# Mutating a nanobody against mutator protein MutT4

The target is mutator protein MutT4: MIREGEERRVYILGYIEELRKVVGTRPLILVGSAIIILNDNQEVLLQYRSDTYDWGVPGGAMELGETTEETARRELFEETGLNAKIMQFIGVLSGKEVYFQYPNGDEIFNVIHLYQGHHVSGELRLDHEGLQLQYFPVDKLPNLNKTTEKILQKFLYALTE

The starting nanobody: QVQLVESGGGLVQAGGSLRLSCAASGRTFSRYNFGWFRQAPGKERDIVAAIQWDEVNKYYADSVKGRFTISRDNAKNTVYLQMNSLKPEDTAVYYCNAVIPSASPRESIRSWGQGTQVTVSS

Structure prediction before any mutation:
């Protein structure tokens, strides 16, 4: 997809990019999905991002016309090269806990649809926005972005229910 | 939108130390995340260390942990990489990178320096 278009690349601006052109940095409700992938040793897949310079779970914003599961599958594949045959819905994170103001002034309140992927296939590969992909034991996590901290807290809590 | 100039590279014997500097010109230095990357001949550019705009989180590649230290001085608009216990494998061109993240990653403002050569002889 992105690789095929590099010499004839058409930058298809996403929904959020187009909306920011109109509203600037005003607070937005940003709907998206995040994906938990565990390997056989129960280690979680994290991505070190080239923009925020922190570790997080794969994920991103919903595009027009997608379901939240379609967003999860697209983001997982784009960022990690992986596919999951089953996307188990875990829950939603929203509200003040997922507010963030970016250094450029953008303000968001996330609505994050959390999935766990099962029956995973494919080979790990980085996209343009990632610098590393690595599995971590849940008891030896690196420094996470704040949103991923809350995502993993919700996921781990759900396991005890 | 920010110009970056690296300095401090050179030839050093294994076991030695170097301090790289990345001077940033332009506004909003305190809003940038900074990273040091390196590229050895025939290899891809890899992240070495990073420091977030709020200085709370730092990152180091496994190959440099315990030997390299990243820091920033917002008053001098400068980012540093202290490299100790240098090995021949650290030989590369070192690049400074600056990013202002946004809610839309494609809208992030990114800048690269021209690089500084570090050569570690055995």
């Amino acid at each position: 997809m992105i690789r095929e278009g590099e010499e004839r690349r058409v930058y298809i601006l996403g929904y959020i990019e187009e909306l920011r052109k109109v509203v600037g940095t005003r607070p937005l409700i940003l709907v998206g999905s995040a994906i938990i992938i565990l390997n056989d040793n129960q280690e979680v897949l994290l991505q070190y991002r080239s923009d925020t310079y922190d570790w997080g779970v794969p994920g991103g914003a919903m595009e027009l016309g997608e379901t939240t599961e379609e967003t999860a599958r697209r983001e997982l594949f784009e960022e990690t090269g992986l596919n999951a045959k089953i996307m188990q819905f875990i829950g939603v994170l929203s509200g003040k806990e997922v507010y963030f103001q970016y250094p450029n002034g953008d303000e968001i309140f996330n609505v994050i649809h959390l999935y766990q992927g099962h029956h995973v296939s494919g080979e790990l590969r980085l996209d343009h926005e990632g610098l590393q992909l690595q599995y971590f034991p849940v008891d030896k996590l690196p420094n996470l972005n704040k949103t991923t901290e809350k995502i993993l807290q919700k996921f781990l809590y759900a396991l005890t229910e | 939108q920010v110009q970056l100039v690296e300095s401090g590279g050179g030839l050093v014997q294994a076991g030695g130390s170097l301090r790289l500097s990345c001077a940033a010109s332009g506004r909003t230095f305190s809003r940038y995340n900074f990273g040091w990357f390196r590229q050895a001949p025939g290899k891809e550019r890899d992240i070495v260390a990073a420091i977030q705009w709020d200085e709370v989180n730092k990152y180091y590649a496994d190959s440099v942990k315990g030997r390299f230290t990243i820091s920033r001085d917002n008053a001098k608009n400068t980012v540093y990489l202290q490299m100790n216990s240098l090995k021949p494998e650290d030989t590369a061109v070192y690049y400074c990178n600056a990013v202002i993240p946004s809610a839309s990653p494609r809208e992030s403002i990114r800048s690269w320096g021209q690089g500084t050569q570090v050569t570690v002889s055995s």

All structures here, and every call on whether a mutation helps, hurts or preserves binding, are computed rather than measured.

## CDR2 and the middle of CDR3

In the first candidate, Y59D/S102N (numbered sequentially along the chain) sharply decreases predicted affinity. Binder Y59 originally rests against target Y48 and W55, while binder S102 only grazes target Y102, N104 and D106. The mutant cannot be placed reliably on the target. Putting a charge on an aromatic patch is a plausible cause, but the two mutations are not separated.

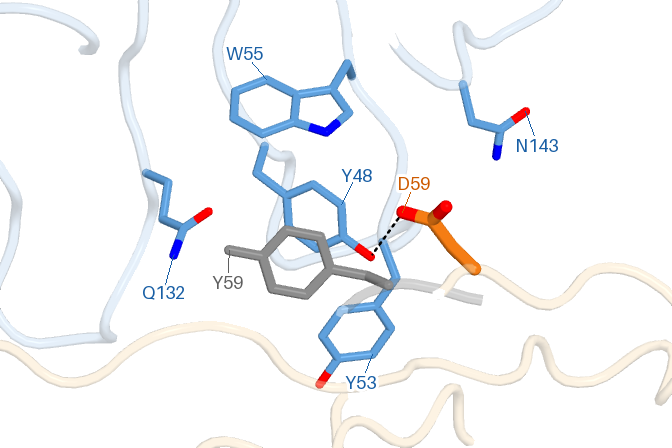
Y59D near target Y48 and W55, with the old side chain in gray, the new one in orange and target residues in blue. These views use one predicted model apiece and draw its polar contacts as dashes; the text follows the consensus of the predictions, so the two can differ.

For S102H/S104D, predicted binding is about level with the current lead, which remains the starting design. Binder H102 stays at the fringe of the interface. Binder S104 hydrogen-bonds to target E17, whereas D104 just brushes target G14 and I16, and binder E107 ends up near the like charge of target E17. These changes look unfavorable, yet the pair is tolerated.

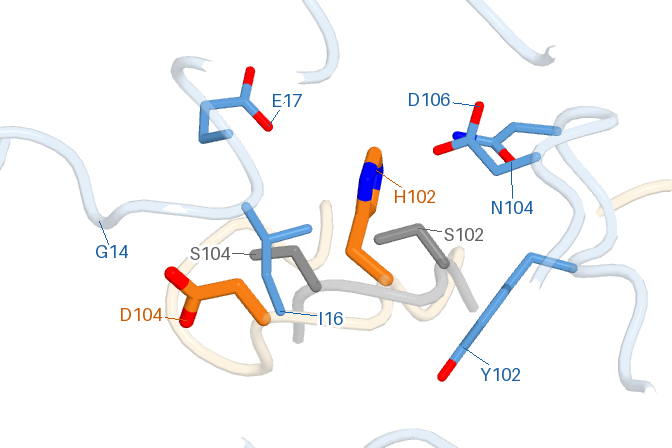
S102H/S104D with target I16, E17, Y102 and D106.

## Around target Y53 and D106

The predicted outcome of N33I for target engagement is a loss. In CDR1, N33 hydrogen-bonds to the backbone of target D51 and T52 and lies against target Y53. Isoleucine touches target T52 and Y53, but its side chain cannot form hydrogen bonds, and several CDR3 contacts rearrange. A branched, greasy residue probably fits poorly beside this polar backbone.

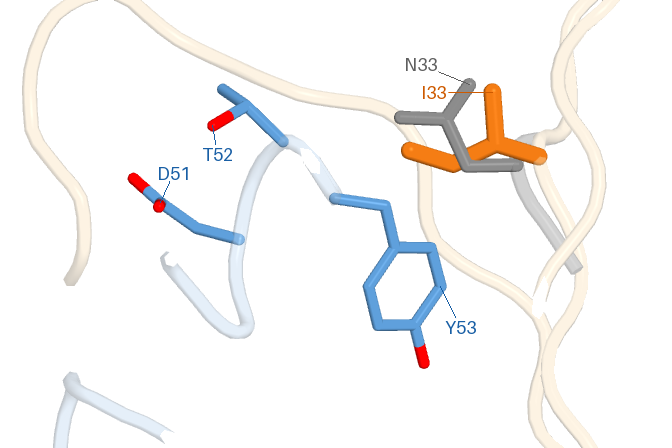
N33I beside target D51, T52 and Y53.

Relative to the current lead, A50V/S102T is predicted to strongly disfavor complex formation. Binder A50 sits against target Y53, and binder S102 makes only glancing contacts. No trustworthy complex emerges for the mutant. Both mutations add branching close to the backbone, so crowding at either site is possible.

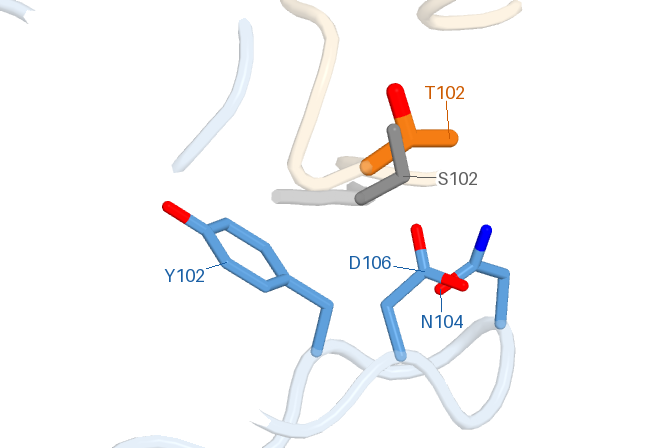
S102T near target Y102, N104 and D106.

With N33S/A103S, the modelled grip on the target tightens, and this candidate becomes the current lead. Binder S103 keeps alanine's packing against target Y102 and D106 and its backbone hydrogen bond to D106, while the new hydroxyl bonds to target R20 and D106. Binder S33 still touches target Y53 but lacks asparagine's hydrogen bonds, and binder N57 and R110 lose theirs too. The new bonds may outweigh these losses, though neither serine is tested alone.

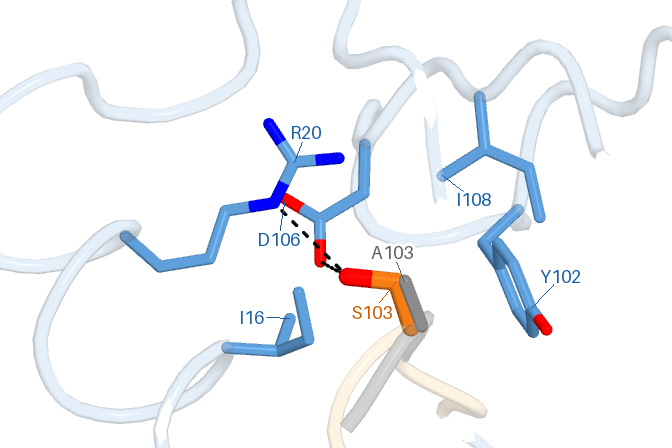
A103S among target R20, Y102 and D106.

## The target loops carrying D51 and P103

The P101N/S108D pair greatly lowers the binder's predicted affinity. In CDR3, P101 nestles among target D51, T52 and P103. Asparagine keeps the contact with target P103 and the backbone bond to target N104, but trades the other packing for a hydrogen bond to the backbone of target D51. Binder D108 also brings a negative charge close to that aspartate, which S108 only skims. Repulsion and the loss of proline's rigidity could both contribute.

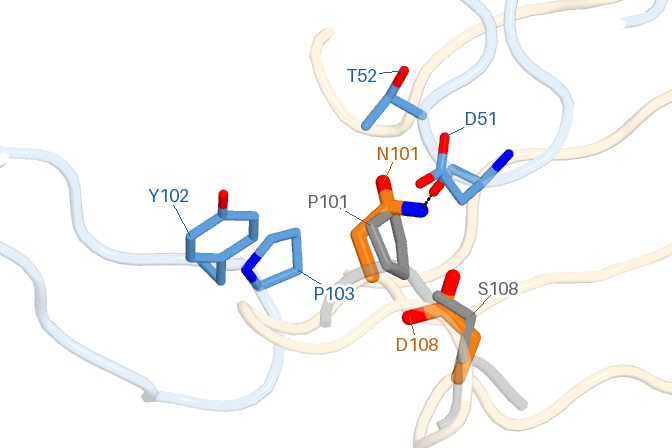
P101N/S108D with target D51, T52 and P103.

For I100L, the computed binding call is an improvement, and the mutation joins the current lead. Both side chains lie against target P103 and N104. Elsewhere, binder R110 gains a hydrogen bond to target S50 and contact with target D51, while binder P101 loses its contact with that aspartate. Moving the branch point away from the backbone may let CDR3 settle more comfortably.

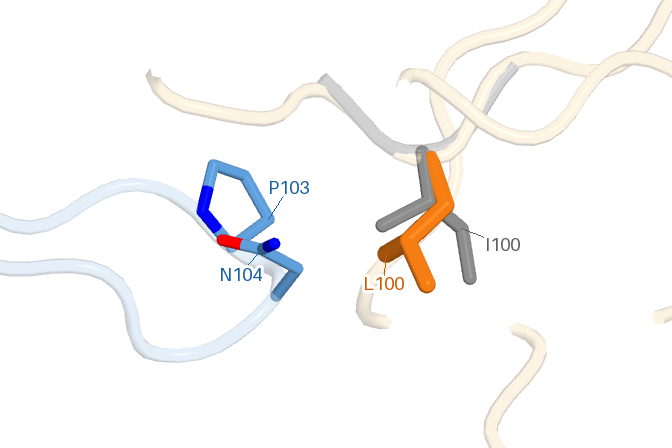
I100L against target P103 and N104.

A50V/P101R brings a large predicted loss in engagement. Binder R101 reaches target Y102 and forms a salt bridge with target D54, but binder Q52 loses its own hydrogen bond to that aspartate. Binder V50 touches only target Y53, where alanine in the current lead also meets target Y48, and binder I47 and Q52 stop packing against target Y53. A new salt bridge evidently guarantees nothing when neighboring contacts are disturbed.

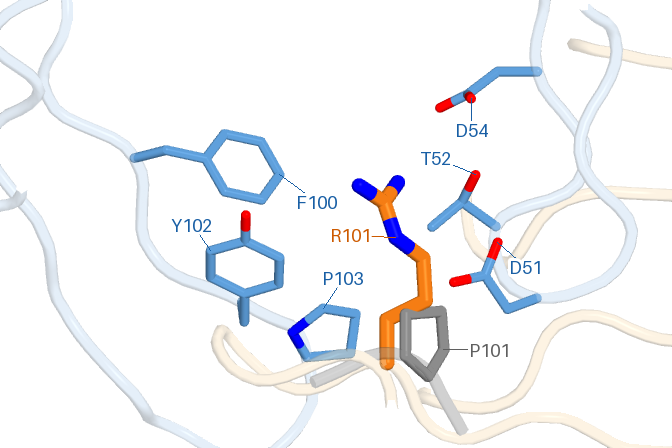
P101R with target T52, D54, Y102 and P103.

## CDR2 and the target's aromatic patch

Compared with the current lead, A50N/Y59V is expected to disfavor the complex. Binder N50 retains alanine's contacts with target Y48 and Y53 and adds a hydrogen bond to the former. Binder V59 still meets target Y48 but, unlike tyrosine, falls short of target W55. Together with the Y59D candidate, this suggests that a large aromatic ring suits position 59, although both tests include a second mutation.

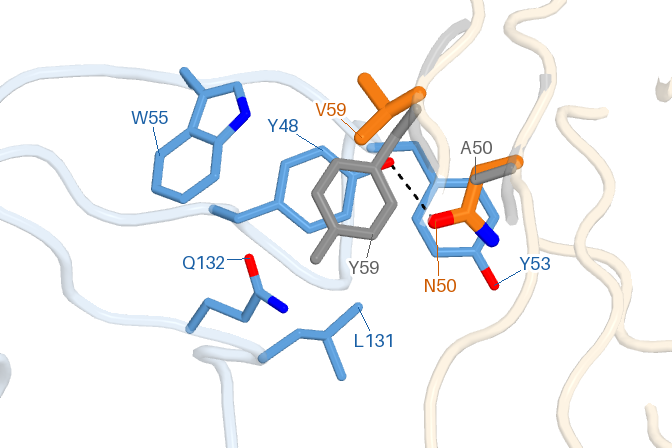
A50N/Y59V facing target Y48, Y53 and W55.

The predicted grip of the V56G variant neither tightens nor loosens appreciably, and the mutation is not kept. Binder V56 has no persistent target contact, and glycine comes only faintly within reach of target N143. Contacts appear between binder P101 and target D51 and between binder R106 and target E17, without a clear benefit. The valine side chain seems dispensable.

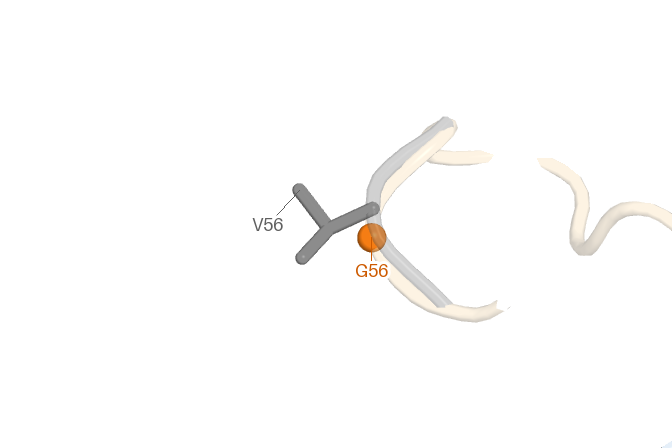
V56G, with no target residue close enough to be drawn.

## CDR1 and the length of CDR3

Within the binder, R31Q/P101L decreases predicted affinity. Binder R31 leans on target P103 and hydrogen-bonds to its backbone, whereas the shorter glutamine hardly reaches it. Binder L101 touches more than proline does, adding target D51 and Y102, but binder S104 loses its hydrogen bond to target E17. The cost could come from the missing arginine, a less constrained CDR3, or both.

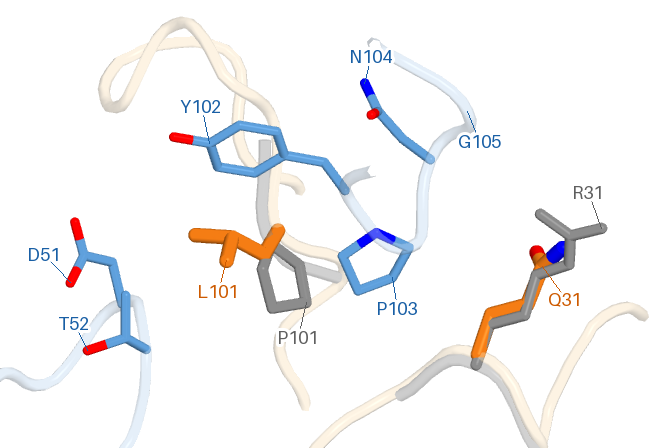
R31Q/P101L around target D51, T52, Y102 and P103.

For L100F/R110F, computed binding is much weaker than for the current lead. Binder F100 keeps leucine's partners, target P103 and N104, but the adjacent backbone hydrogen bond between binder P101 and target N104 disappears. Binder F110 stays against target D51 without arginine's positive charge or its bond to target S50. The rings may be too bulky or too nonpolar for these loops.

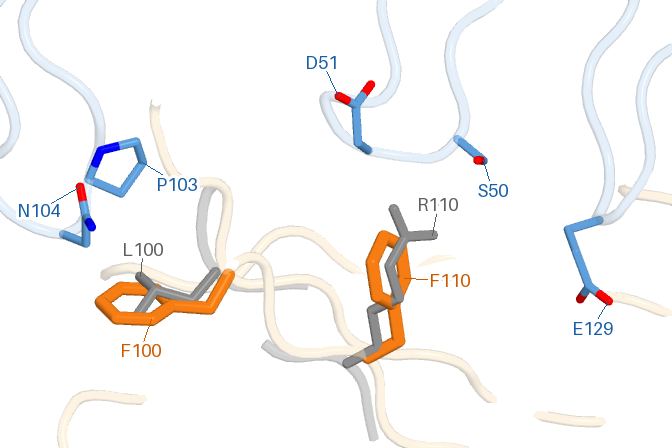
L100F/R110F with target S50, D51, P103 and N104.

The modelled result of S104H/P105F is a loss of engagement. Binder H104 still touches target E17 but gives up serine's hydrogen bond. Binder F105 adds target H128 to proline's contacts with target D51 and E129. Meanwhile, binder S102 loses its bond to target D106, and binder R110 lets go of target S50 and D51. The larger residues may gain surface at the expense of the loop's polar contacts.

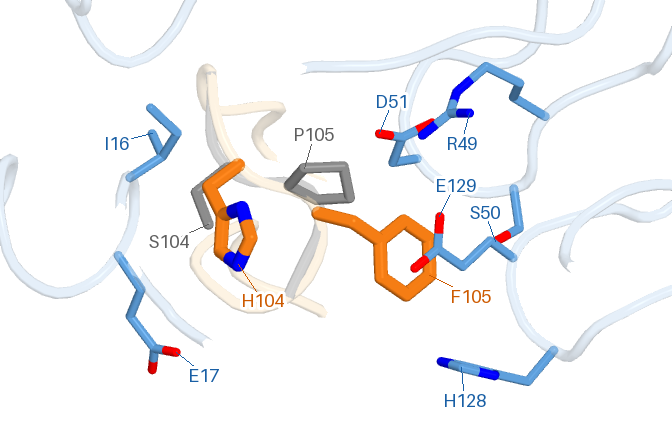
S104H/P105F near target E17, D51, H128 and E129.

Relative to the current lead, T28D/F34L is predicted to favor complex formation, and both mutations are carried forward. Binder position 28 has no lasting target contact with either residue, and position 34 only grazes target Y53 before and after. Elsewhere, binder W53 gains contact with target T52, binder P101 regains target D51, and binder R106 forms a salt bridge with target E17, while a few other contacts go. The last two gains also accompany the neutral V56G, so the contacts do not really explain this result. An indirect effect on loop shape is possible.

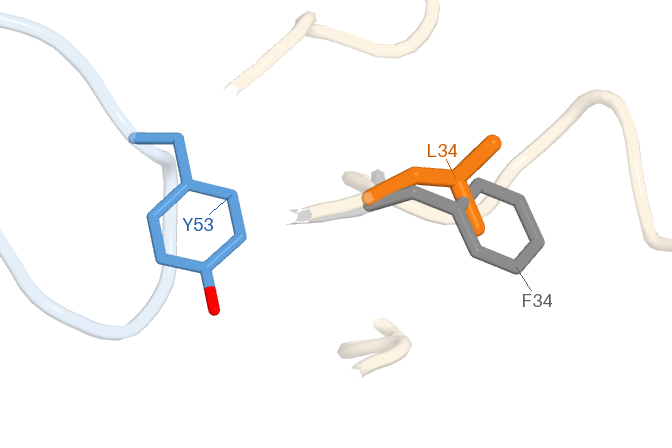
F34L near target Y53.

## From the target's E17 helix to its neighboring loops

With S103Y/R106I, the predicted grip loosens drastically. In the current lead, binder S103 hydrogen-bonds to target R20 and D106, and binder R106 pairs with target E17. The mutant has no dependable binding arrangement to inspect. Tyrosine may be too large for the serine's site, and isoleucine cannot form a salt bridge.

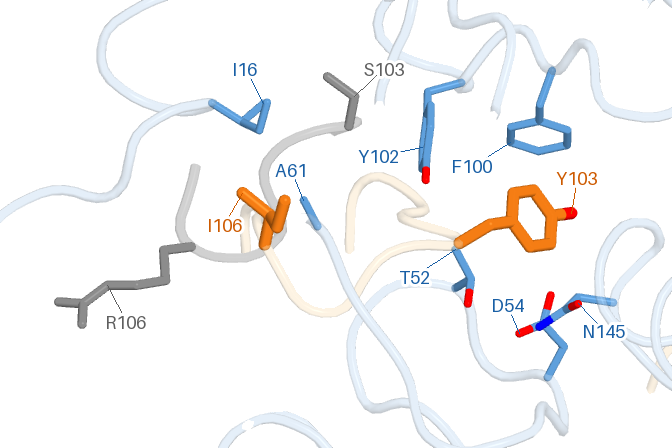
S103Y/R106I laid onto the earlier design's pose, with target I16, F100 and Y102.

The W53T/P101I pair reduces predicted affinity by a wide margin. Binder W53 spans target T52 and P103, while threonine makes no stable contact. Binder I101 keeps proline's partners and adds target Y102, but the hydrogen bonds from binder Q52 to target D54 and from binder S102 to target D106 are lost. The extra contact probably cannot make up for losing a broad ring and a rigid proline.

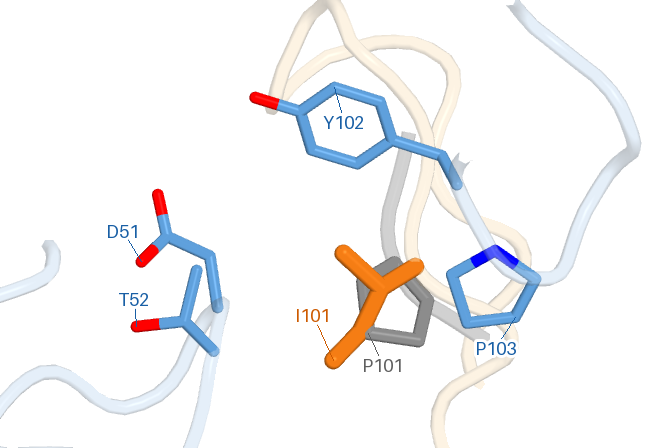
P101I among target D51, T52, Y102 and P103.

For S102M/P105Y, the computed call is far weaker binding. Binder M102 exchanges serine's hydrogen bond to target D106 for contact with target N104. Binder P105 sits only lightly on the target, whereas Y105 presses against target D51 and E129 and hydrogen-bonds to target S50 and the backbone of target H128. These richer contacts do not account for the drop, which may reflect the lost serine bond or a change in loop shape.

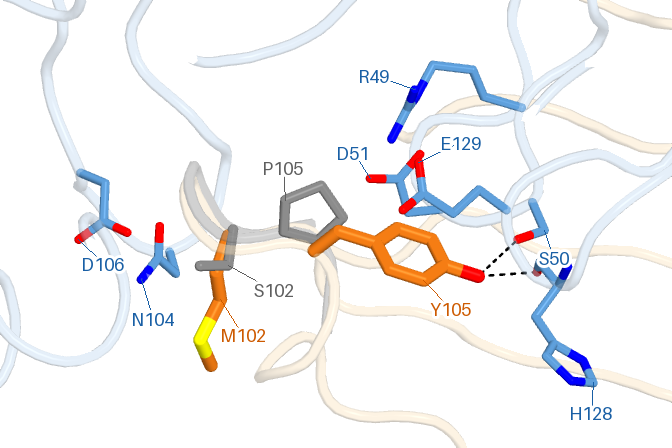
S102M/P105Y with target S50, N104, D106, H128 and E129.

## What the MutT4 surface asks of a binder

The best design overall carries T28D/N33S/F34L/I100L/A103S. It is predicted to bind far better than the starting nanobody, with a confidently modelled interface.

Its sequence: QVQLVESGGGLVQAGGSLRLSCAASGRDFSRYSLGWFRQAPGKERDIVAAIQWDEVNKYYADSVKGRFTISRDNAKNTVYLQMNSLKPEDTAVYYCNAVLPSSSPRESIRSWGQGTQVTVSS

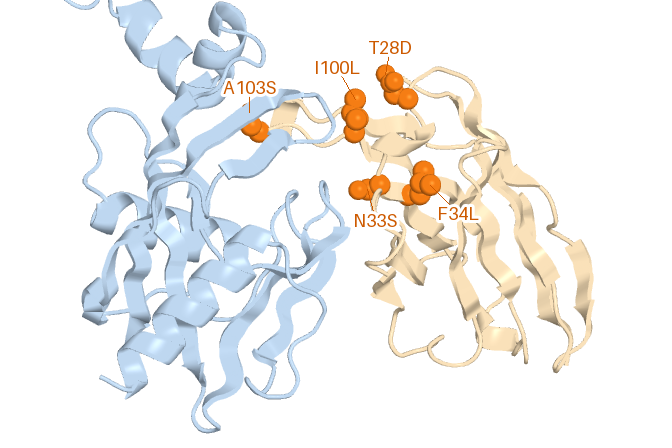
The whole final complex, with the target in pale blue, the binder in pale orange and side chains that differ from the start as orange spheres.

The predictions favor hydrophobic cover over target Y48, Y53, W55 and L131, supplied by binder F37, I47, a small A50 and an aromatic Y59. Beside that patch, binder S33 and Q52 hydrogen-bond to the backbone of target T52 in the final model, and binder N97 bonds to target Y53. Target P103 is surrounded by binder R31, W53, L100 and P101. The preference for leucine over isoleucine at 100 is the only gain traced to a single mutation.

Along the rest of CDR3, the models favor small hydrogen-bonding residues at binder 102 and 103, facing target D106 and R20. They also keep arginines at binder 106 and 110, near target E17 and S50. Binder D28 and L34 help as a pair despite making almost no contact.

The predictions argue against isoleucine at binder 33, valine at 50, an acid beside target D51, smaller residues in place of binder W53 or Y59, and replacement of binder P101 or P105. Most of these warnings rest on paired mutations, so individual blame is uncertain. Overall, this surface is predicted to prefer a compact CDR3 with its prolines and polar contacts intact over bulkier side chains that simply touch more of it.